# Designing a nanobody against sirohydrochlorin chelatase

The target is sirohydrochlorin chelatase from Actinomycetes.

Target sequence: MARPPKDLDRPDRPTLLAVAHGTRDAEGVAVTEALVDQVRALRPDLRVERCFLDLVAPSLPEALARLQGDVVLVPLLLGAGYHVRVDIPEALASAPHLRARVAAALGPHPLLADALTDRLADAGWSAGDGPVVLAAAGSTDPDANADAAAMATLLRLRHPPLQDVVPSYLCAAGPTPAEAVAALRSEGHSRIAVAPYLMTPGFFARRSTQAGATLTSAPLGTHTSLARLVALRYDEALAGTSSALPPSRSPR

Starting nanobody, numbered sequentially rather than by an antibody scheme: EVQLVESGGGLVQPGGSLTLSCAASGFTLSDYENAWYRQAPGKKRELVAGVTDEGSTFYMDSVKGRFTISRDNAKNSVYLQMNSLRAEDTAVYYCAAGDIYLSGYETLYWGQGTLVTVSS

Predicted starting complex, target first:
Amino acid sequence: MARPPKDLDRPDRPTLLAVAHGTRDAEGVAVTEALVDQVRALRPDLRVERCFLDLVAPSLPEALARLQGDVVLVPLLLGAGYHVRVDIPEALASAPHLRARVAAALGPHPLLADALTDRLADAGWSAGDGPVVLAAAGSTDPDANADAAAMATLLRLRHPPLQDVVPSYLCAAGPTPAEAVAALRSEGHSRIAVAPYLMTPGFFARRSTQAGATLTSAPLGTHTSLARLVALRYDEALAGTSSALPPSRSPR
Amino acid sequence: EVQLVESGGGLVQPGGSLTLSCAASGFTLSDYENAWYRQAPGKKRELVAGVTDEGSTFYMDSVKGRFTISRDNAKNSVYLQMNSLRAEDTAVYYCAAGDIYLSGYETLYWGQGTLVTVSS
């Protein structure tokens, strides 16, 4: 049998395993699948697989059981909540056959500010039209809510900058998007947009449309900046960095 | 003030039944997805059953056919009917509201829990 070409002799790169929330919303599953397909198109050099943390097959344990060798798990999650801190490590403990790394959560990041800006523009919102309410899912973890507030700052400071971006929380924290919209109206703003800081359509995306704003943009969904960010998180996990300062050799 | 209050827990023999109740105040339950979770000693909290804002229901595999979730919008309450109870159903049961599948534990409103003990 003829030996393959020399460029085919190189070891396969680690599999990118995208780890998404499960959802009962068929549109949300379709958006997740389309995002994964964009990552495949962007990185044709990689085996890209996906799984769901619950409700939708394949589950994270099922996906891990089917894989061999080196894997980088990329959470399709905007924050490092319970799934990133607990569920993913627990699933990996039951998959000792793999050499696995876990990438950082997607947000906050300037690429997400790009996506949020484009979603606002697609809905007809321009930077000078008034303030924006960023609608995050919310968390009982104050650090997660601070990350959403940091994302609001990144969105405000995009070029061209928005006048103001107010963080808000759909659940578990305040203000709610409706409360934030009402507060801005009481300050004299007549035009207010809501920007959902959400991956996919679903219950929270529908709730964000009910805040009493002038308009609500679409969720992040299949925006090309998300696929770029997924690829970036994969590469960072392989390099041993998270886009932060170089690692120190000093004691911890 | 937002509150979820569970009731109806207790001691029951294997094969028995219980009905858990969760009454909400300060918000409308049907504006959210609602769920029952449980936490057995030494285990993580797990989703048992849920109902969407539109009324569709879903269950974990181990309780399918034994447990029934329902919501009474007029009473702003959600219920879990538990039949054919087994020792492994022993746990503290929690009512939750929010986006059950997009949100982790920290993005839900929670009740204080009600203990269910299934023992001979």

All structures and binding outcomes here come from computation, not measurement.

## 1. Y32→I and G98→Y

Problem: How does the binder fare with Y32→I in CDR1 and G98→Y in CDR3?

Solution: Predicted affinity is lower, so the starting design stays. Originally, binder Y32 rests against target F203, while G98 grazes target C171, F203 and F204. The candidate cannot be placed reliably on the target. Losing a ring at 32 or crowding position 98 could be responsible.

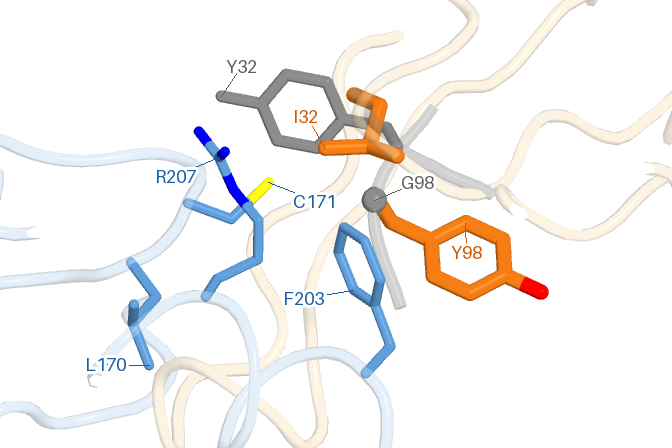
Y32→I and G98→Y overlaid on the earlier pose near target C171 and F203, with old side chains gray, new ones orange and target residues blue. Here and below, any dashes link polar atoms that lie close in one sampled model; the discussion ignores those that don't recur across predictions.

## 2. Y101→E and E106→Y

Problem: What follows from pairing Y101→E with E106→Y in CDR3?

Solution: Predicted affinity is about the same, and neither change is kept. Binder position 101 still touches target R24 but loses L55 and a backbone hydrogen bond to H21. Position 106 gives up target S139 and a hydrogen bond to the Y82 backbone, yet retains Y82 packing and backbone pairing with T140. The two effects may be small or may offset each other.

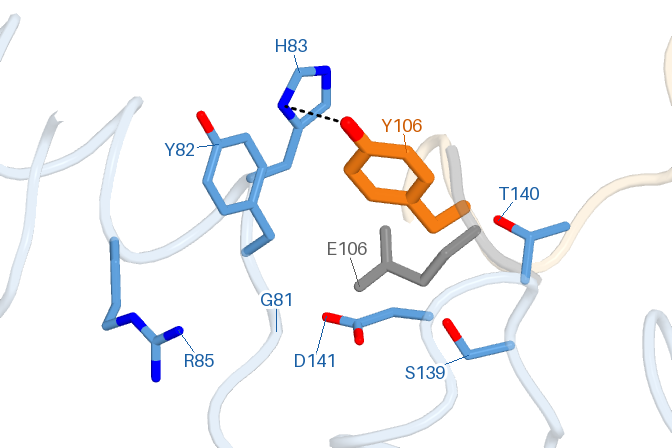
E106→Y beside target Y82, S139 and T140.

## 3. I100→V and L102→R

Problem: What do I100→V and L102→R do together in CDR3?

Solution: The candidate is predicted to bind more tightly, and both changes carry forward. Neither residue at 100 touches the target consistently. Binder R102 lies against target H21 as leucine did, but its hydrogen bond there no longer comes from the backbone. A polar side chain may suit this histidine, though the credit cannot be separated. The gain comes despite losing the binder E33 salt bridge to target R24, the D99 hydrogen bond to target F204's backbone, and Y101 packing against target L55.

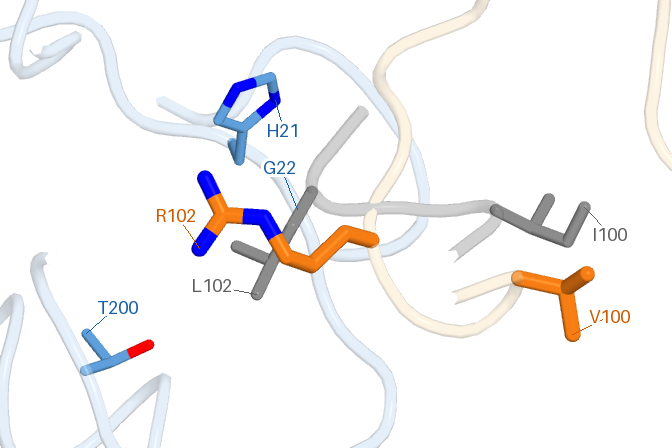
L102→R and I100→V with target H21, G22 and T200.

## 4. Y105→F

Problem: Does removing a CDR3 hydroxyl through Y105→F matter?

Solution: Predicted affinity is essentially unchanged, and tyrosine stays. Binder Y105 only brushes target Y82 and H83, and phenylalanine finds no lasting contact. Binder E106 also stops touching target G81. The hydroxyl appears to contribute little.

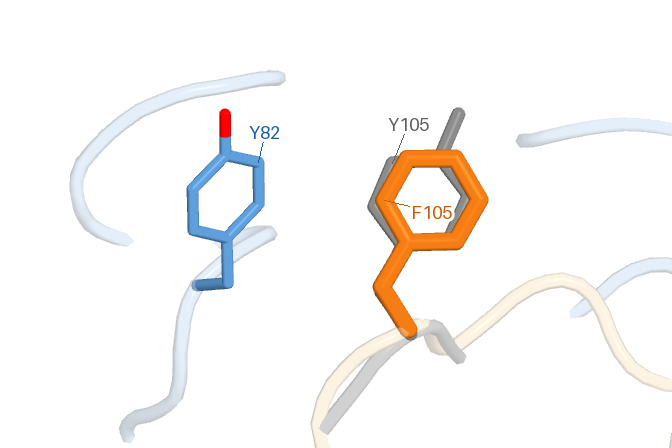
Y105→F near target Y82.

## 5. Y32→T

Problem: What is the effect of Y32→T alone in CDR1?

Solution: This is a far poorer predicted binder than the best design so far, and it is dropped. Binder Y32 nestles against target C171 and F203, whereas the threonine candidate has no dependable binding position. A short, branched side chain probably cannot replace the ring's broad surface.

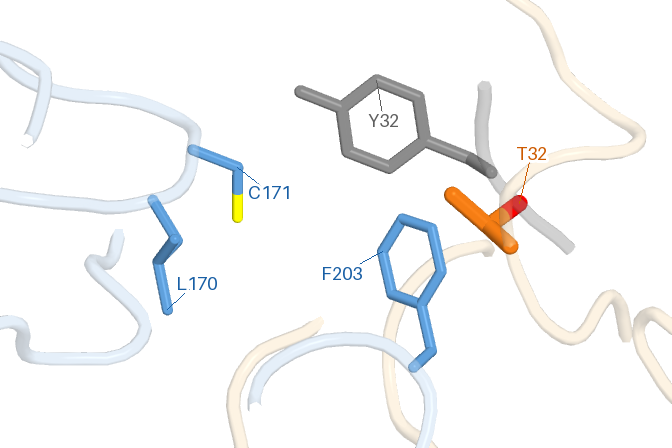
Y32→T near target L170, C171 and F203.

## 6. Y101→S

Problem: How does CDR3 respond to a smaller side chain, Y101→S?

Solution: Predicted affinity is higher, and serine joins the best design so far. Binder Y101 simply leans on target R24. S101 preserves that contact, while its backbone adds hydrogen bonds to target T23 and the R24 backbone. Removing the ring plausibly lets the two loops approach closely enough to pair.

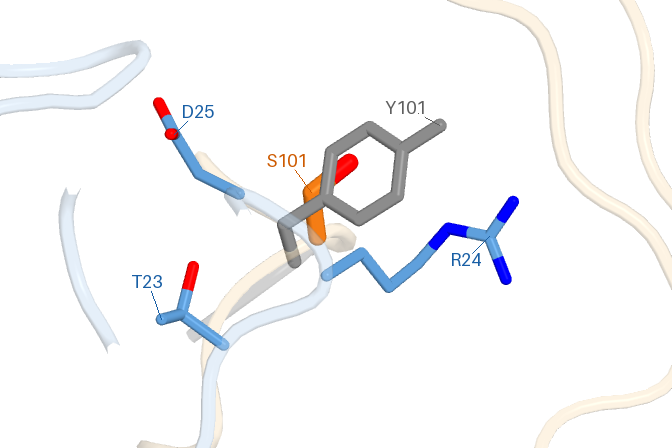
Y101→S alongside target T23, R24 and D25.

## 7. E106→D

Problem: What happens when E106→D shortens a CDR3 acid by one carbon?

Solution: The candidate is predicted to bind far more weakly and is set aside. Binder E106 touches target G81, hydrogen-bonds to the Y82 backbone and pairs backbones with T140. With aspartate, no trustworthy arrangement emerges. Since charge is conserved, reach may matter in this version of the loop.

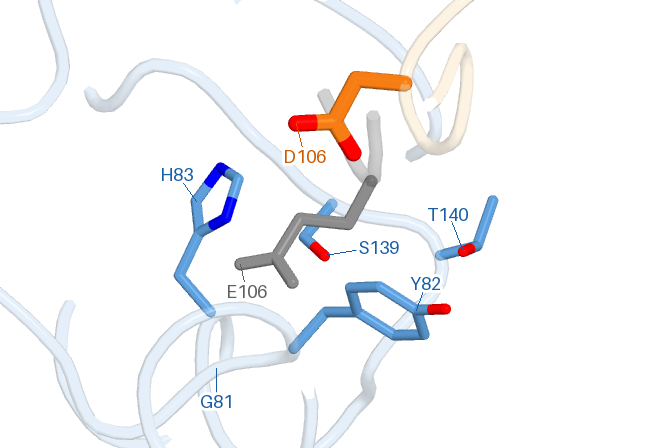
E106→D among target G81, Y82 and T140.

## 8. V100→D and Y109→W

Problem: Where do the CDR3 changes V100→D and Y109→W lead?

Solution: Predicted affinity is much lower, and both are discarded. Binder V100 has no regular target partner, but Y109 covers target C171 and A172 and hydrogen-bonds to the A172 backbone. The new complex is too uncertain to read. Tryptophan lacks tyrosine's hydroxyl, and a charge at 100 might disturb the loop, so either could be at fault.

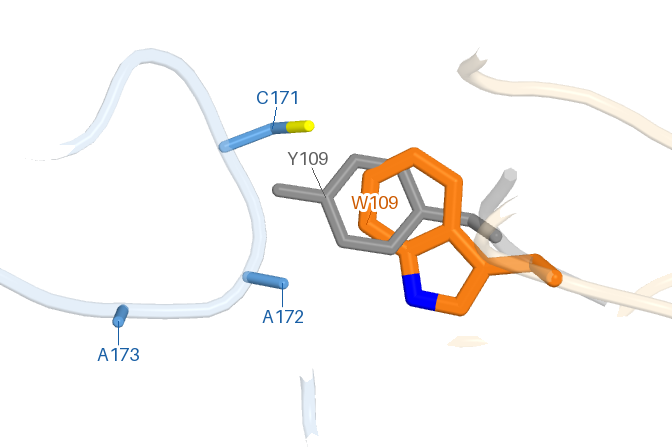
Y109→W beside target C171, A172 and A173.

## 9. Y32→R

Problem: How does a positive charge in CDR1, Y32→R, fare?

Solution: Arginine makes a much poorer predicted binder, so tyrosine remains. Where binder Y32 sat against target C171 and F203, there is now no credible docking to inspect. A flexible, charged side chain seems ill suited to this nonpolar patch.

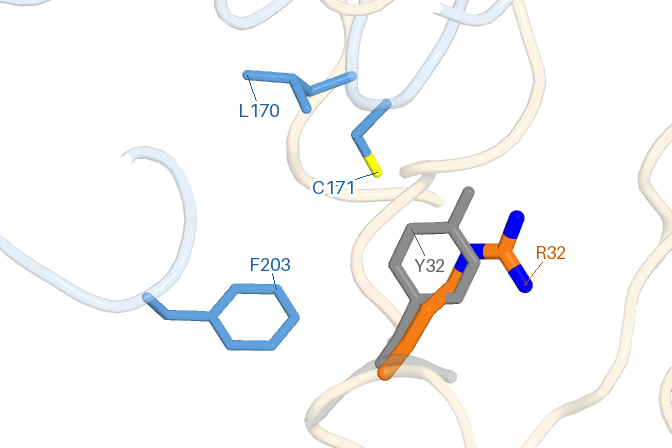
Y32→R superimposed on the earlier pose, with target L170, C171 and F203.

## 10. V100→I and E106→D

Problem: What if E106→D comes with V100→I in the same loop?

Solution: Predicted affinity roughly matches the best design so far, which is retained. Binder I100 gains a backbone hydrogen bond to target R24. D106 keeps the pairing with target T140, trading the G81 contact and Y82 hydrogen bond for Y82 packing and a hydrogen bond to S139. Only position 100 differs from candidate 7, so isoleucine makes aspartate tolerable, perhaps by altering how the loop sits.

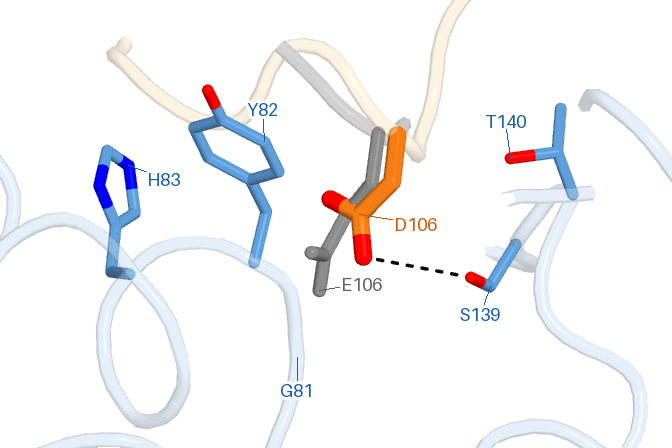
E106→D with target Y82, S139 and T140.

## 11. Y32→W and D99→N

Problem: What comes of Y32→W in CDR1 plus D99→N in CDR3?

Solution: The candidate is predicted to bind much more weakly, and neither change survives. Binder Y32 contacts target C171 and F203, and D99 contacts F203 and F204. Afterward the binder shifts, leaving W32 without a consistent partner and N99 skimming target C171 and F204. Binder R102 loses its hydrogen bond to target H21, and Y105 leaves target Y82. Either change could be what unseats it.

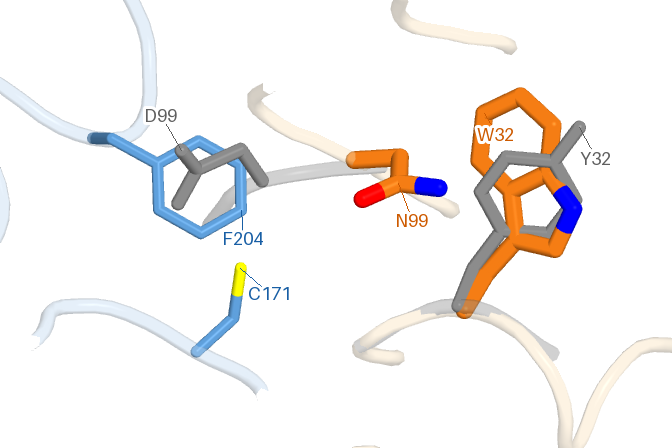
Y32→W and D99→N near target C171 and F204, with the old binder overlaid on the new pose.

## 12. E106→Y

Problem: What does the CDR3 change E106→Y do on its own?

Solution: Predicted affinity is far lower, and glutamate stays. Binder E106 engages target G81, Y82 and T140, while the tyrosine candidate's placement is unresolved. Candidate 2 tolerates this ring with different residues at 100 to 102, which suggests that the rest of CDR3 determines what fits.

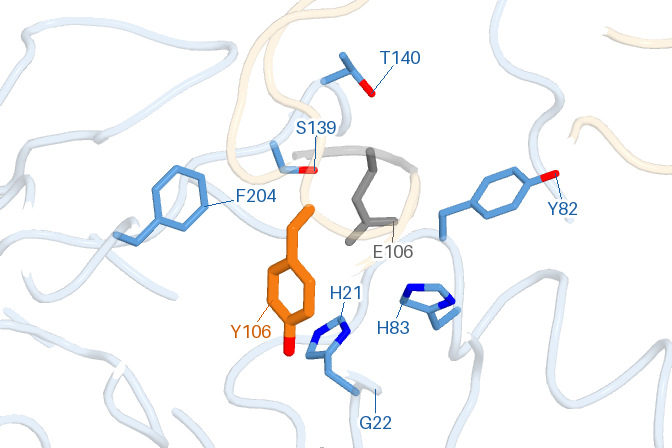
E106→Y laid over the earlier pose, near target Y82, S139 and T140.

## 13. F58→W

Problem: How does enlarging a CDR2 ring with F58→W turn out?

Solution: The result is a poorer predicted binder and is not kept. Both rings lie against target R24, so the local contacts do not explain it. Binder E106 now approaches the similarly negative target D141, but repulsion is only a possible contributor.

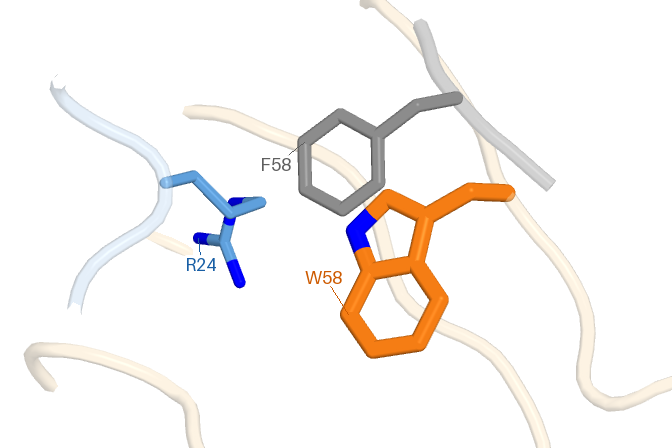
F58→W next to target R24.

## 14. D99→W

Problem: What happens when D99→W replaces a CDR3 acid with an aromatic?

Solution: Predicted affinity is lower, so aspartate is retained. Binder W99 keeps the contacts with target F203 and F204 and reaches H21 and L55. The binder moves, forming salt bridges from E33 to target R24 and from E54 to target R206. However, binder Y32 leaves target F203, S101 loses backbone pairing with target R24, and R102 loses its hydrogen bond to target H21. These losses apparently outweigh the additions.

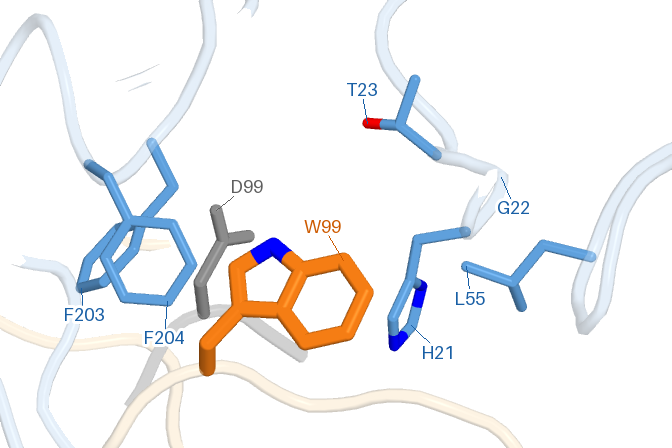
D99→W amid target H21, L55, F203 and F204.

## 15. T107→A

Problem: What is the effect of trimming a CDR3 side chain with T107→A?

Solution: This is a better predicted binder and becomes the best design so far. Binder T107 only grazes target A137, G138, C171, A172 and F204, whereas alanine settles against F204. Binder S103 gains contact with target L55, and E106 packs against and hydrogen-bonds to target S139, although Y105 leaves target Y82. A small nonpolar group may let the loop seat more closely.

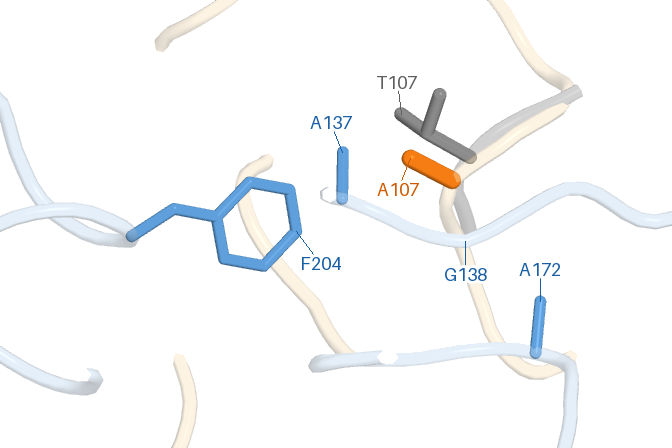
T107→A among target A137, G138, A172 and F204.

## 16. S101→G

Problem: What if S101→G removes this CDR3 side chain altogether?

Solution: The candidate is predicted to bind more weakly, and serine stays. Glycine preserves the backbone hydrogen bonds to target T23 and R24 but loses the packing against R24, while binder Y32 gains contact with target C171. The missing packing or glycine's extra flexibility may account for the drop.

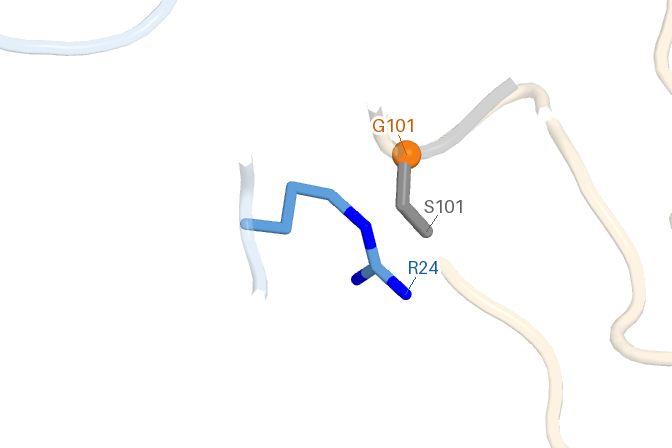
S101→G beside target R24.

## 17. D53→V and G98→L

Problem: How do two nonpolar changes, D53→V in CDR2 and G98→L in CDR3, fare?

Solution: Predicted affinity is much lower, and both are rejected. Binder D53 rests on target F203, and G98 lightly meets target C171, F203 and F204. No reliable complex is obtained for the candidate. Crowding at 98 would also fit candidate 1, but neither candidate isolates that position.

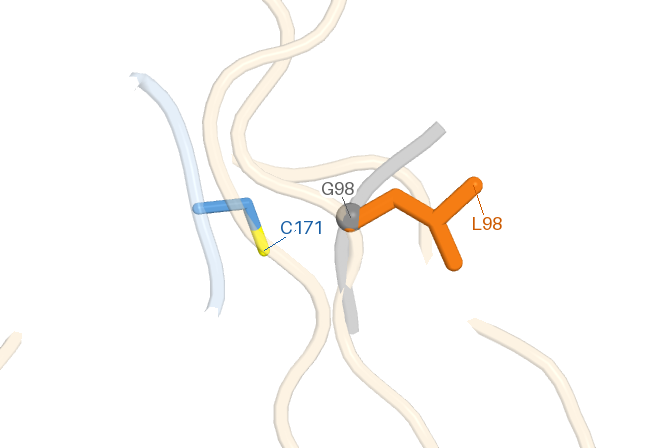
G98→L superimposed on the earlier pose, near target C171.

## The resulting design

Candidate 15 is the best overall, carrying I100→V, Y101→S, L102→R and T107→A. It is predicted to bind far more tightly than the start, with moderate confidence in the modelled interface.

Final sequence: EVQLVESGGGLVQPGGSLTLSCAASGFTLSDYENAWYRQAPGKKRELVAGVTDEGSTFYMDSVKGRFTISRDNAKNSVYLQMNSLRAEDTAVYYCAAGDVSRSGYEALYWGQGTLVTVSS

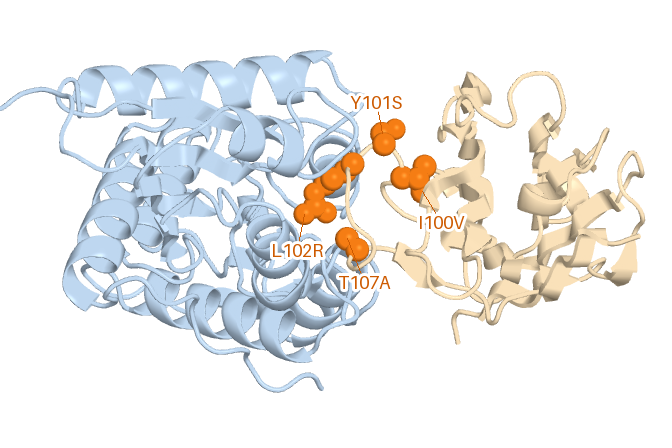
The whole final complex, with the target pale blue, the binder pale orange and side chains that differ from the start as orange spheres.

## What this target wants from a binder

Around target F203 and F204, the predictions favor tyrosine at binder position 32 and a small alanine at 107. Every candidate replacing Y32 fares worse. Binder E33, D53 and D99 also line this patch, while Y109 covers target C171 and A172. The case for keeping binder D53, G98 and Y109 rests only on paired changes.

Along target H21 to R24, the predictions favor close hydrogen bonding. Serine at binder position 101 outperforms both tyrosine and glycine, and R102 is favored in combination with V100. Phenylalanine is preferred to tryptophan at binder position 58. Beside target Y82, S139 and T140, glutamate is the safest residue at binder position 106, despite lying near target D141 in the final design. Aspartate and tyrosine are tolerated there only with other differences in CDR3.

Binder S103 hydrogen-bonds to target H21 and G22, binder D31 forms a salt bridge with target R207, and binder K44 pairs with target D87 and E90, though these positions are untested. Overall, the predictions favor compact side chains at 101 and 107, and disfavor removing the ring at 32 or adding bulk around 98 and 99.